Q: Which surface of the target does this nanobody cover? The target is the BRCT domain of DNA ligase from Mycoplasma capricolum subsp. capricolum.

Target sequence: NSDSIIANKTFVITGTLTRPREEFKTLIENNAGKISGSISKQTDYLLAGNNVGSKLEKAKKLGVIIIDEQQFFDLLKSEKG

Starting nanobody: QVQLQESGGGLVQAGGSLRLSCAASGSNFRLSSSGWYRQAPGKQRELLASIGNYEAIMYADSVKDRFTISRDNAKNTVYLQINSLKPEDTAVYYCNSNHYIHEQISSFYWGQGTQVTVSS

Predicted complex (target, then binder):
């Protein structure tokens, strides 16, 4: 869905999520978002599950927005109106 | 039985402000990932603002200049300050939240809603 708020946004996924990571990757890509394996200044969101590691601190240092699973689903349900 | 209770709604003139509160009623419920939503008659419920487990705050574009979400962990309460109110803000406002116990995500709980009515 290219009208999604997450279109053209870059995500990094970390920690343990309630569903397989592949489901989140598919949801992101189906809404024209992008997945990266590493955090950079170009990362829009760190999607953080439980038991997060060093990526959390890196996101904080780089000013990357750290969202949880619920916030991710809220973004998916939201569209520019 | 756990319930969330919104309060702070009411009738207000356009341009006015209200502070909405969302608190848990029940034992041992600690608010964590939380959001504020609204629903006008005949419309779908829309997300207005959220504050996550890792404290990121997000706003819908339509309200980001006028609404402010906050959380007071000592009072176990989430607030929504809604300023510069317009008649189109008239709706029932809802909160939801989960809680974290030993890094497990619970079910999300919804409040019953508080009416906000903005007169011209």
């Amino acid at each position: 869905n290219s009208d999604s708020i997450i279109a053209n946004k870059t995500f990094v996924i970390t920690g343990t999520l309630t569903r397989p990571r592949e489901e989140f990757k598919t949801l992101i890509e189906n809404n024209a978002g992008k997945i990266s394996g590493s955090i950079s200044k170009q990362t829009d969101y760190l999607l953080a599950g439980n038991n997060v590691g060093s990526k959390l601190e890196k996101a904080k240092k780089l000013g990357v927005i750290i969202i949880d699973e619920q916030q991710f689903f809220d973004l998916l349900k939201s569209e520019k109106g | 039985q756990v319930q969330l209770q919104e309060s702070g709604g009411g009738l207000v003139q356009a341009g006015g402000s209200l502070r909405l509160s969302c608190a848990a009623s029940g034992s041992n419920f600690r608010l964590s990932s939380s959001g504020w939503y609204r629903q006008a008659p005949g419309k779908q419920r829309e997300l207005l603002a959220s504050i996550g487990n890792y404290e990121a705050i997000m706003y819908a574009d339509s309200v980001k200049d006028r609404f402010t979400i906050s959380r007071d962990n000592a009072k176990n309460t989430v607030y929504l300050q809604i300023n510069s109110l317009k008649p189109e803000d008239t709706a029932v406002y809802y909160c939801n939240s989960n809680h974290y116990i030993h890094e497990q995500i619970s079910s999300f709980y919804w409040g019953q809603g508080t009416q906000v009515t903005v007169s011209s």

A: It covers target Asp68, the helix carrying Gln70, Gln71, Asp74 and Leu75, and a hydrophobic patch made of Ala48, Val52, Leu56 and Ile66. Numbering runs sequentially along each chain, without an antibody scheme. All structures and binding outcomes here are computed, and none is measured.

Q: What happens with A56R in the binder's CDR2 and Y100H in its CDR3?

A: Ala56 makes a backbone hydrogen bond to target Gln71, while Tyr100 has no consistent partner. The pair is expected to hurt. The mutant has no reliable binding pose, so neither substitution can be singled out.

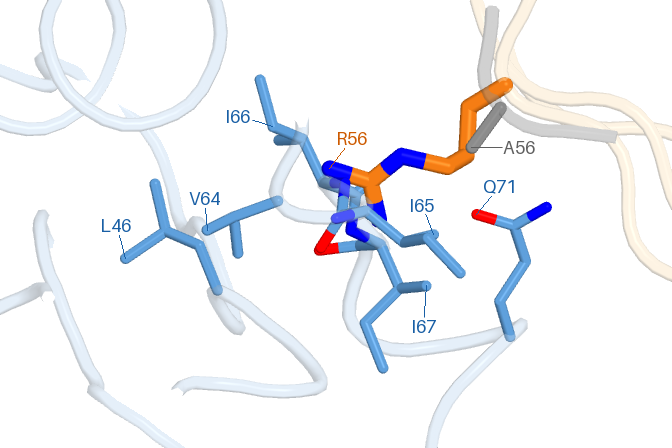
A56R overlaid on the earlier pose near target Ile65, Ile66, Ile67 and Gln71, with the old side chain gray, the new one orange and target residues blue. Dashes in these pictures mark polar contacts in a single prediction; the text goes by what most predictions agree on, which may be fewer bonds.

Q: What about M58H with E103H?

A: Met58, in CDR2, rests against target Gln71 and Leu75, and Glu103, in CDR3, grazes target Asn50 and Asn51. Predicted affinity decreases, and the new contacts are uncertain. A polar histidine may suit Leu75 less than methionine does, but either substitution could be responsible.

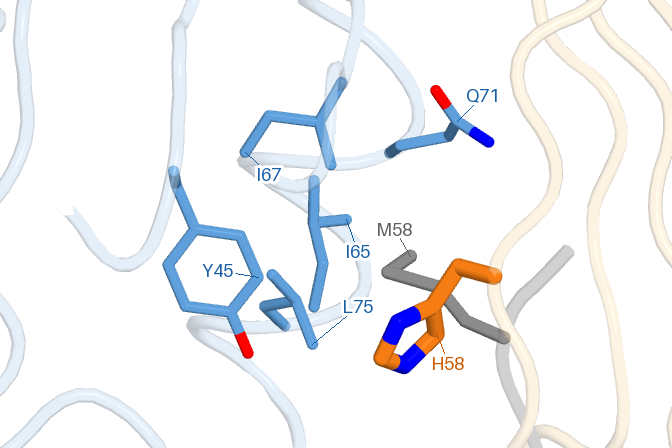
M58H with target Tyr45, Ile65, Ile67, Gln71 and Leu75.

Q: And A56I by itself?

A: Ala56 bonds to target Gln71 through its backbone. The substitution is computed to be unfavorable, with no dependable pose. Perhaps a larger side chain hinders that close backbone approach, which would also fit the arginine mutant.

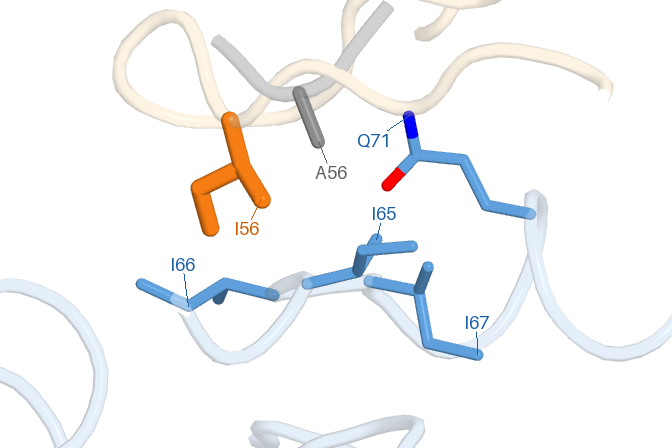
A56I with target Ile65, Ile66, Ile67 and Gln71.

Q: How does I51T fare?

A: Ile51, in CDR2, only brushes target Gln71. The modelled interaction gets weaker, and the mutant cannot be placed reliably. So marginal a contact does not explain the loss, though isoleucine may help support the loop.

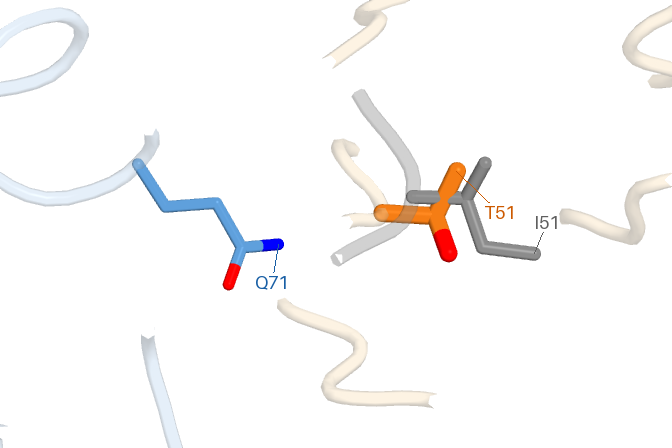
I51T with target Gln71.

Q: What do G52N and F108I do together?

A: Gly52, in CDR2, lies just within reach of target Asp68 and Gln71, and Phe108, in CDR3, leans on target Gln70. The combination is predicted to be deleterious. No clear pose emerges, and the two effects cannot be separated.

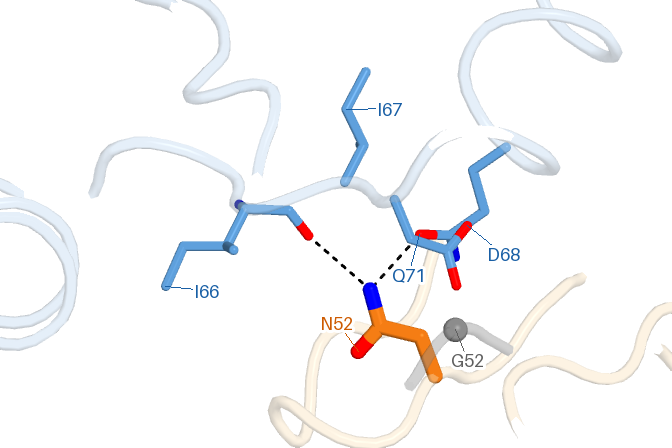
G52N with target Ile66, Ile67, Asp68 and Gln71.

Q: What if only the glycine changes, as in G52V?

A: Gly52 skims target Asp68 and Gln71, and with valine there, predicted affinity decreases sharply. The pose is unresolved. There may be no room for a side chain, or the loop may need a backbone shape that glycine adopts most easily.

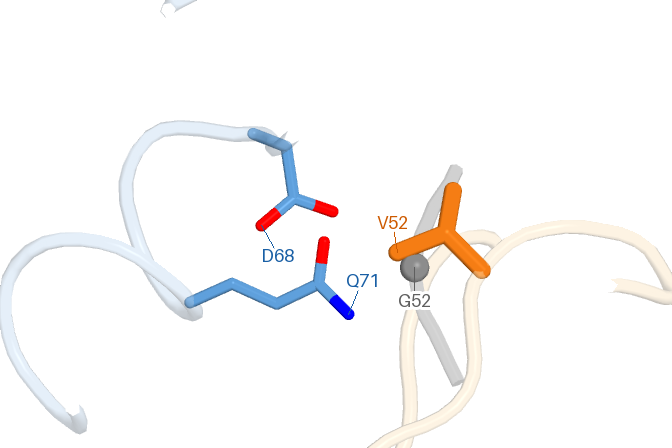
G52V overlaid on the earlier pose, with target Asp68 and Gln71.

Q: And G52P with Y100T?

A: Gly52 has the same light contacts, and Tyr100 has no steady one. This mutant is expected to hurt badly and has no trustworthy pose. Proline's constrained backbone could distort CDR2, although the threonine may contribute. The starting design remains the running best.

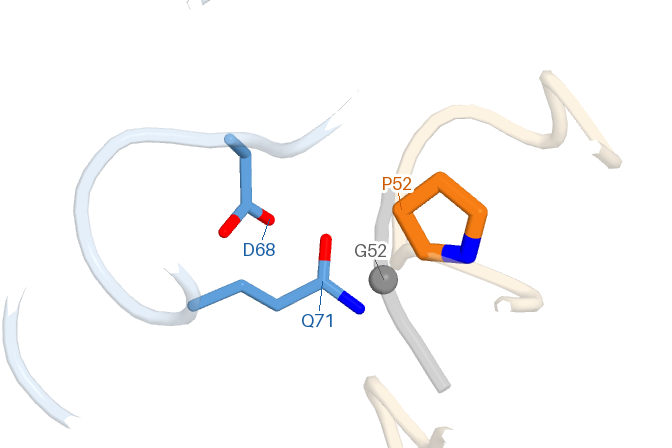
G52P with target Asp68 and Gln71.

Q: What does M58I do?

A: Met58 lies against target Gln71 and Leu75. Predicted affinity increases, making this mutant the running best. Ile58 keeps both partners. It is hydrophobic, unlike histidine, and less flexible than methionine, so it may settle against the helix at a lower cost.

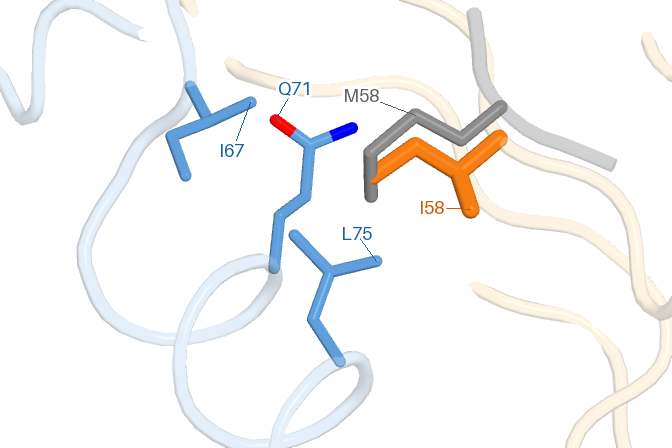
M58I with target Ile67, Gln71 and Leu75.

Q: What happens on adding N53L and F108Q?

A: Asn53, in CDR2, touches target Asp68 and makes a backbone hydrogen bond to it, while Phe108 rests on target Gln70. The pair is computed to be favorable, and both are carried forward. Leu53 preserves the Asp68 contacts, Gln108 hydrogen-bonds to Gln70, and binder Gln104 now meets target Thr16. An amide partner plausibly suits Gln70, but the credit cannot be divided.

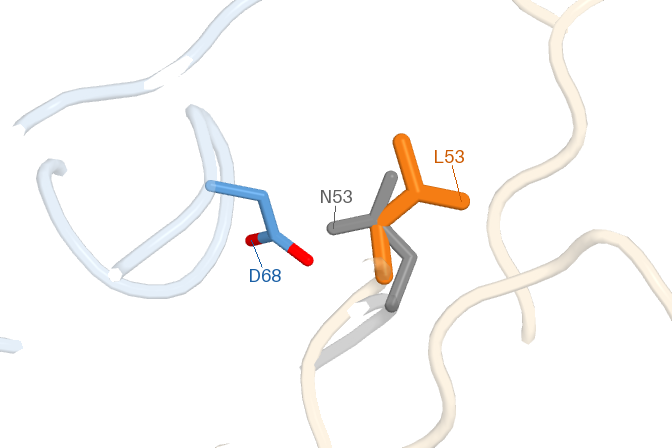
N53L with target Asp68.

Q: How about Q104Y?

A: Gln104, in CDR3, sits against target Thr16. The modelled interaction gets stronger, so tyrosine joins the running best. Tyr104 keeps that contact. Elsewhere, binder Asn98 gains a hydrogen bond to target Gln70 and binder Tyr100 reaches target Thr18, while binder Glu103 loses its packing against target Asn51. The benefit may come from a repositioned CDR3.

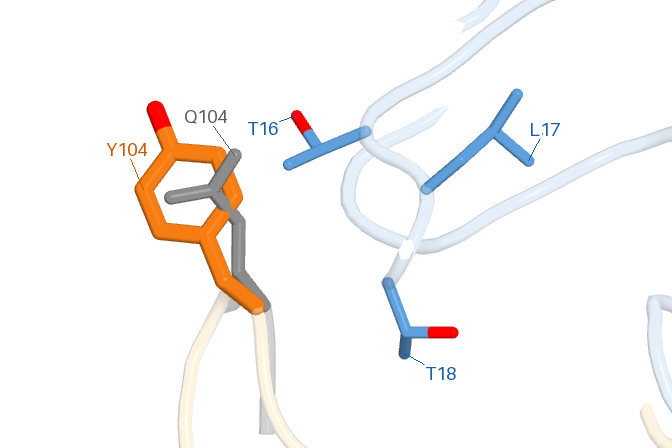
Q104Y with target Thr16, Leu17 and Thr18.

Q: What does G52T do in this background?

A: Gly52 still grazes target Asp68 and Gln71. Threonine is predicted to be strongly deleterious, leaving no reliable pose. Like valine, it branches next to the backbone, and all four replacements fit the idea of a tight space or a turn that needs glycine.

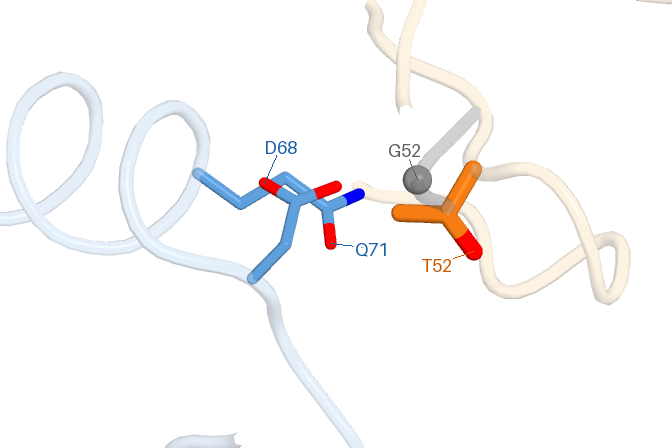
G52T overlaid on the earlier pose, with target Asp68 and Gln71.

Q: And Y54F?

A: Tyr54, in CDR2, nestles against target Ala48, Val52, Leu56 and Ile66 and hydrogen-bonds to the backbone of target Gly49. Predicted affinity decreases greatly. Phe54 retains three hydrophobic partners but loses Val52 and the Gly49 bond. Hydrogen bonds from binder Asn98 and Tyr100 to target Gln70 and Glu69 also disappear. The hydroxyl probably fixes the ring in a position that supports the wider interface.

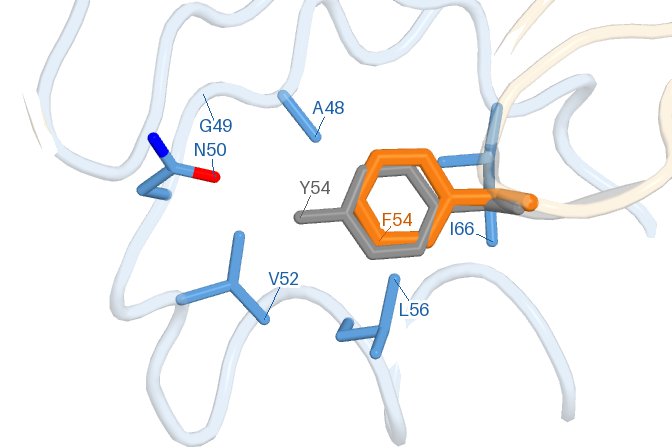
Y54F with target Ala48, Gly49, Val52, Leu56 and Ile66.

Q: What comes of Y100W?

A: In the running best, Tyr100 contacts target Thr18, Gly49, Asn50 and Glu69, with hydrogen bonds to Glu69 and the Asn50 backbone. Tryptophan is expected to hurt. It touches only Thr18 and Asn50 and makes neither bond, presumably because the larger ring cannot put a polar group where the hydroxyl sits.

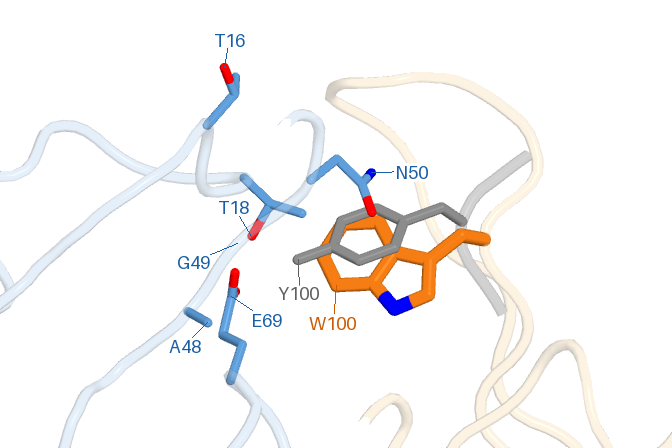
Y100W with target Thr18, Gly49, Asn50 and Glu69.

Q: How does Y54L compare with the running best?

A: Tyr54 covers the target's hydrophobic patch and bonds to its Gly49 backbone. With leucine, the modelled interaction gets much weaker, and the pose is uncertain. Hydrophobicity alone seems insufficient, since leucine lacks both the ring's reach and the hydroxyl.

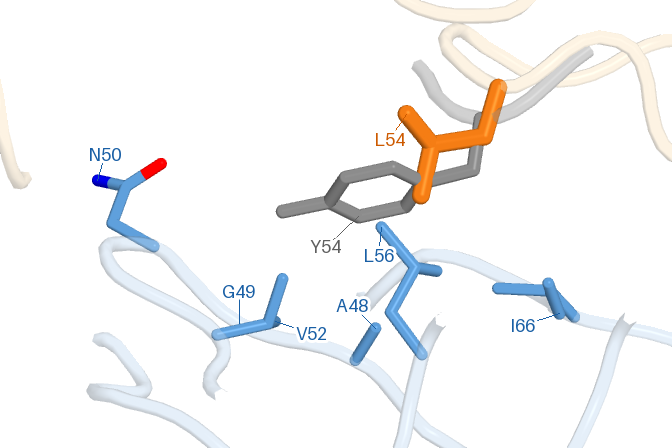
Y54L with target Ala48, Gly49, Val52, Leu56 and Ile66.

Q: What about Y104S?

A: Tyr104 lies against target Thr16. Serine is predicted to be beneficial and enters the running best. Ser104 only brushes target Thr16, Leu17 and Thr18, while binder His102 gains a backbone hydrogen bond to target Asn50. Both substitutions at 104 bring new contacts elsewhere, suggesting that this position matters more for the loop's arrangement than for its own packing.

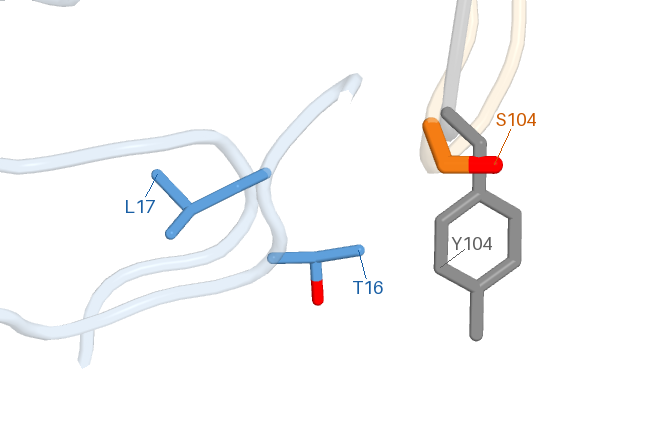
Y104S with target Thr16 and Leu17.

Q: And Y54E?

A: Tyr54 still joins the hydrophobic patch to the target's Gly49 backbone. Glutamate is computed to be highly unfavorable, with no credible pose. Burying a charge among nonpolar side chains is probably costly, and a carboxylate cannot donate a hydrogen bond as tyrosine can.

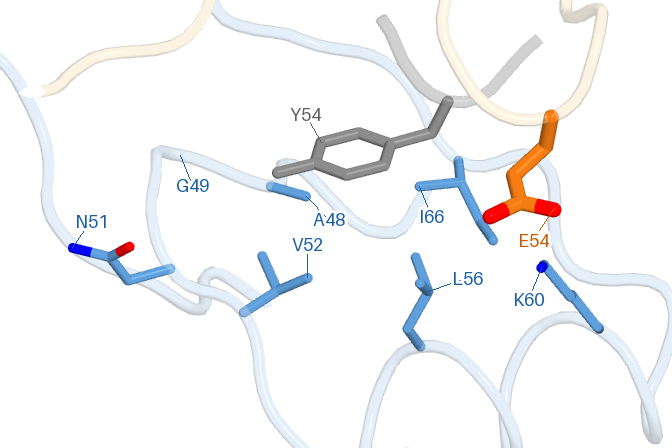
Y54E overlaid on the earlier pose, with target Ala48, Gly49, Val52, Leu56, Lys60 and Ile66.

Q: What is the effect of S106R?

A: Ser106, in CDR3, makes glancing contact with target Thr18. Predicted affinity decreases. Arg106 presses against Thr18, but binder Tyr100 loses its contact there. Binder Asn98 trades its hydrogen bond to target Gln70 for simple packing, and binder His102 loses its bond to target Asn50. Arginine seems to gain its contact by displacing its neighbors.

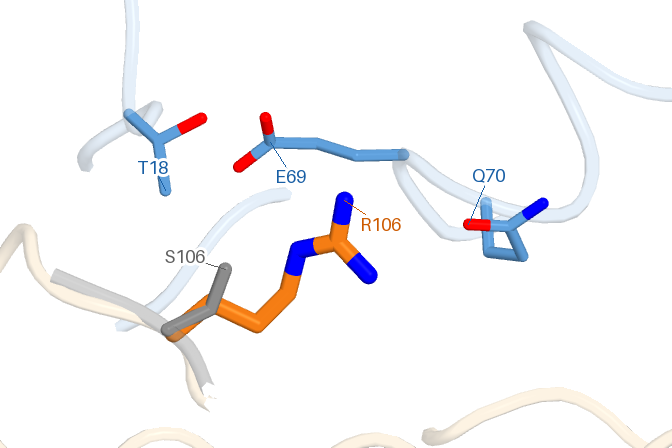
S106R with target Thr18, Glu69 and Gln70.

Q: And I51V together with Y100R?

A: Ile51 grazes target Gln71. Tyr100 lies against target Thr18, Gly49 and Asn50 and bonds to Glu69 and the Asn50 backbone. The pair is predicted to be deleterious. Val51 keeps its faint contact, while Arg100 touches and hydrogen-bonds to Asn50 alone, and binder Glu103 gains a bond to target Asn51. Losing tyrosine's broader network is a plausible cause, though valine may share the blame.

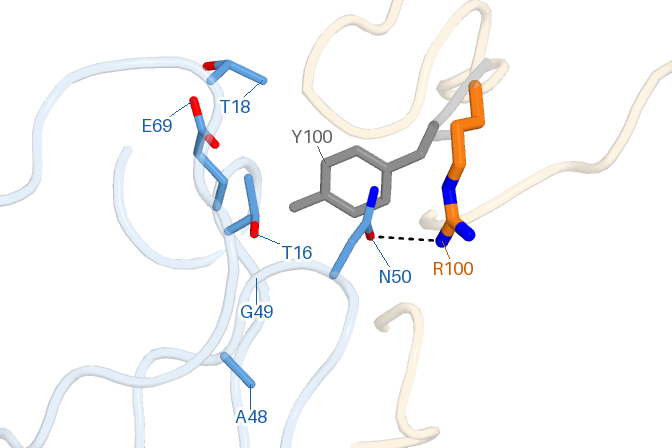
Y100R with target Thr18, Gly49, Asn50 and Glu69.

Q: Which design is best overall?

A: It is the one carrying N53L, M58I, Q104S and F108Q, with Ser104 reached by way of tyrosine. Its modelled interaction is far stronger than that of the starting design, and its interface is predicted with confidence.

Final sequence: QVQLQESGGGLVQAGGSLRLSCAASGSNFRLSSSGWYRQAPGKQRELLASIGLYEAIIYADSVKDRFTISRDNAKNTVYLQINSLKPEDTAVYYCNSNHYIHESISSQYWGQGTQVTVSS

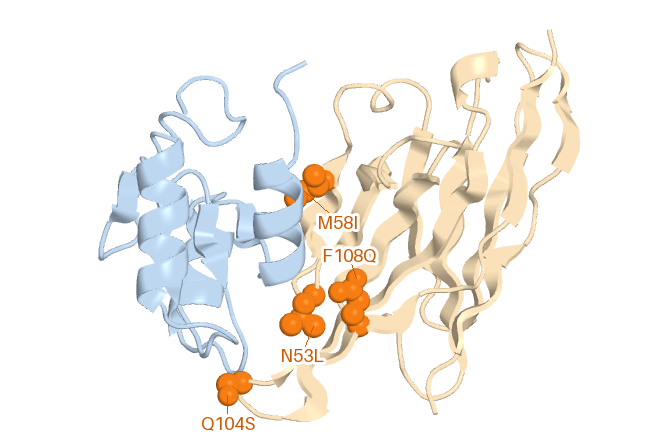
The final complex, with the target pale blue, the binder pale orange and the side chains that differ from the start as orange spheres.

Q: What does this target want from a binder?

A: The predictions favor two tyrosines that combine packing with hydrogen bonding. Binder Tyr54 covers the hydrophobic patch and bonds to the target's Gly49 backbone, while binder Tyr100 links target Thr18, Gly49, Asn50 and Glu69. They also favor a compact CDR2, with Gly52 and Ala56 small and Ile51 retained.

Along the target helix, hydrophobic Ile58 of the binder suits Leu75, and polar partners do much of the rest. Binder Ser33 and the Leu53 backbone bond to target Asp68, and binder Ser50 and the Ala56 backbone to target Gln71. Binder Tyr37 and Asn98 bond to target Gln70, and framework Tyr37 and Leu47 meet target Asp74. Binder Leu53 and Gln108 are supported only as a pair, and the Gln108 hydrogen bond is not among the final contacts. At binder position 104, small, polar serine fares best of the three residues compared.

The predictions argue against a side chain at binder position 52, bulk at 56, arginine at 106, and replacing either key tyrosine, even with another aromatic residue. A new contact is not expected to help if it costs the hydrogen bonds around it.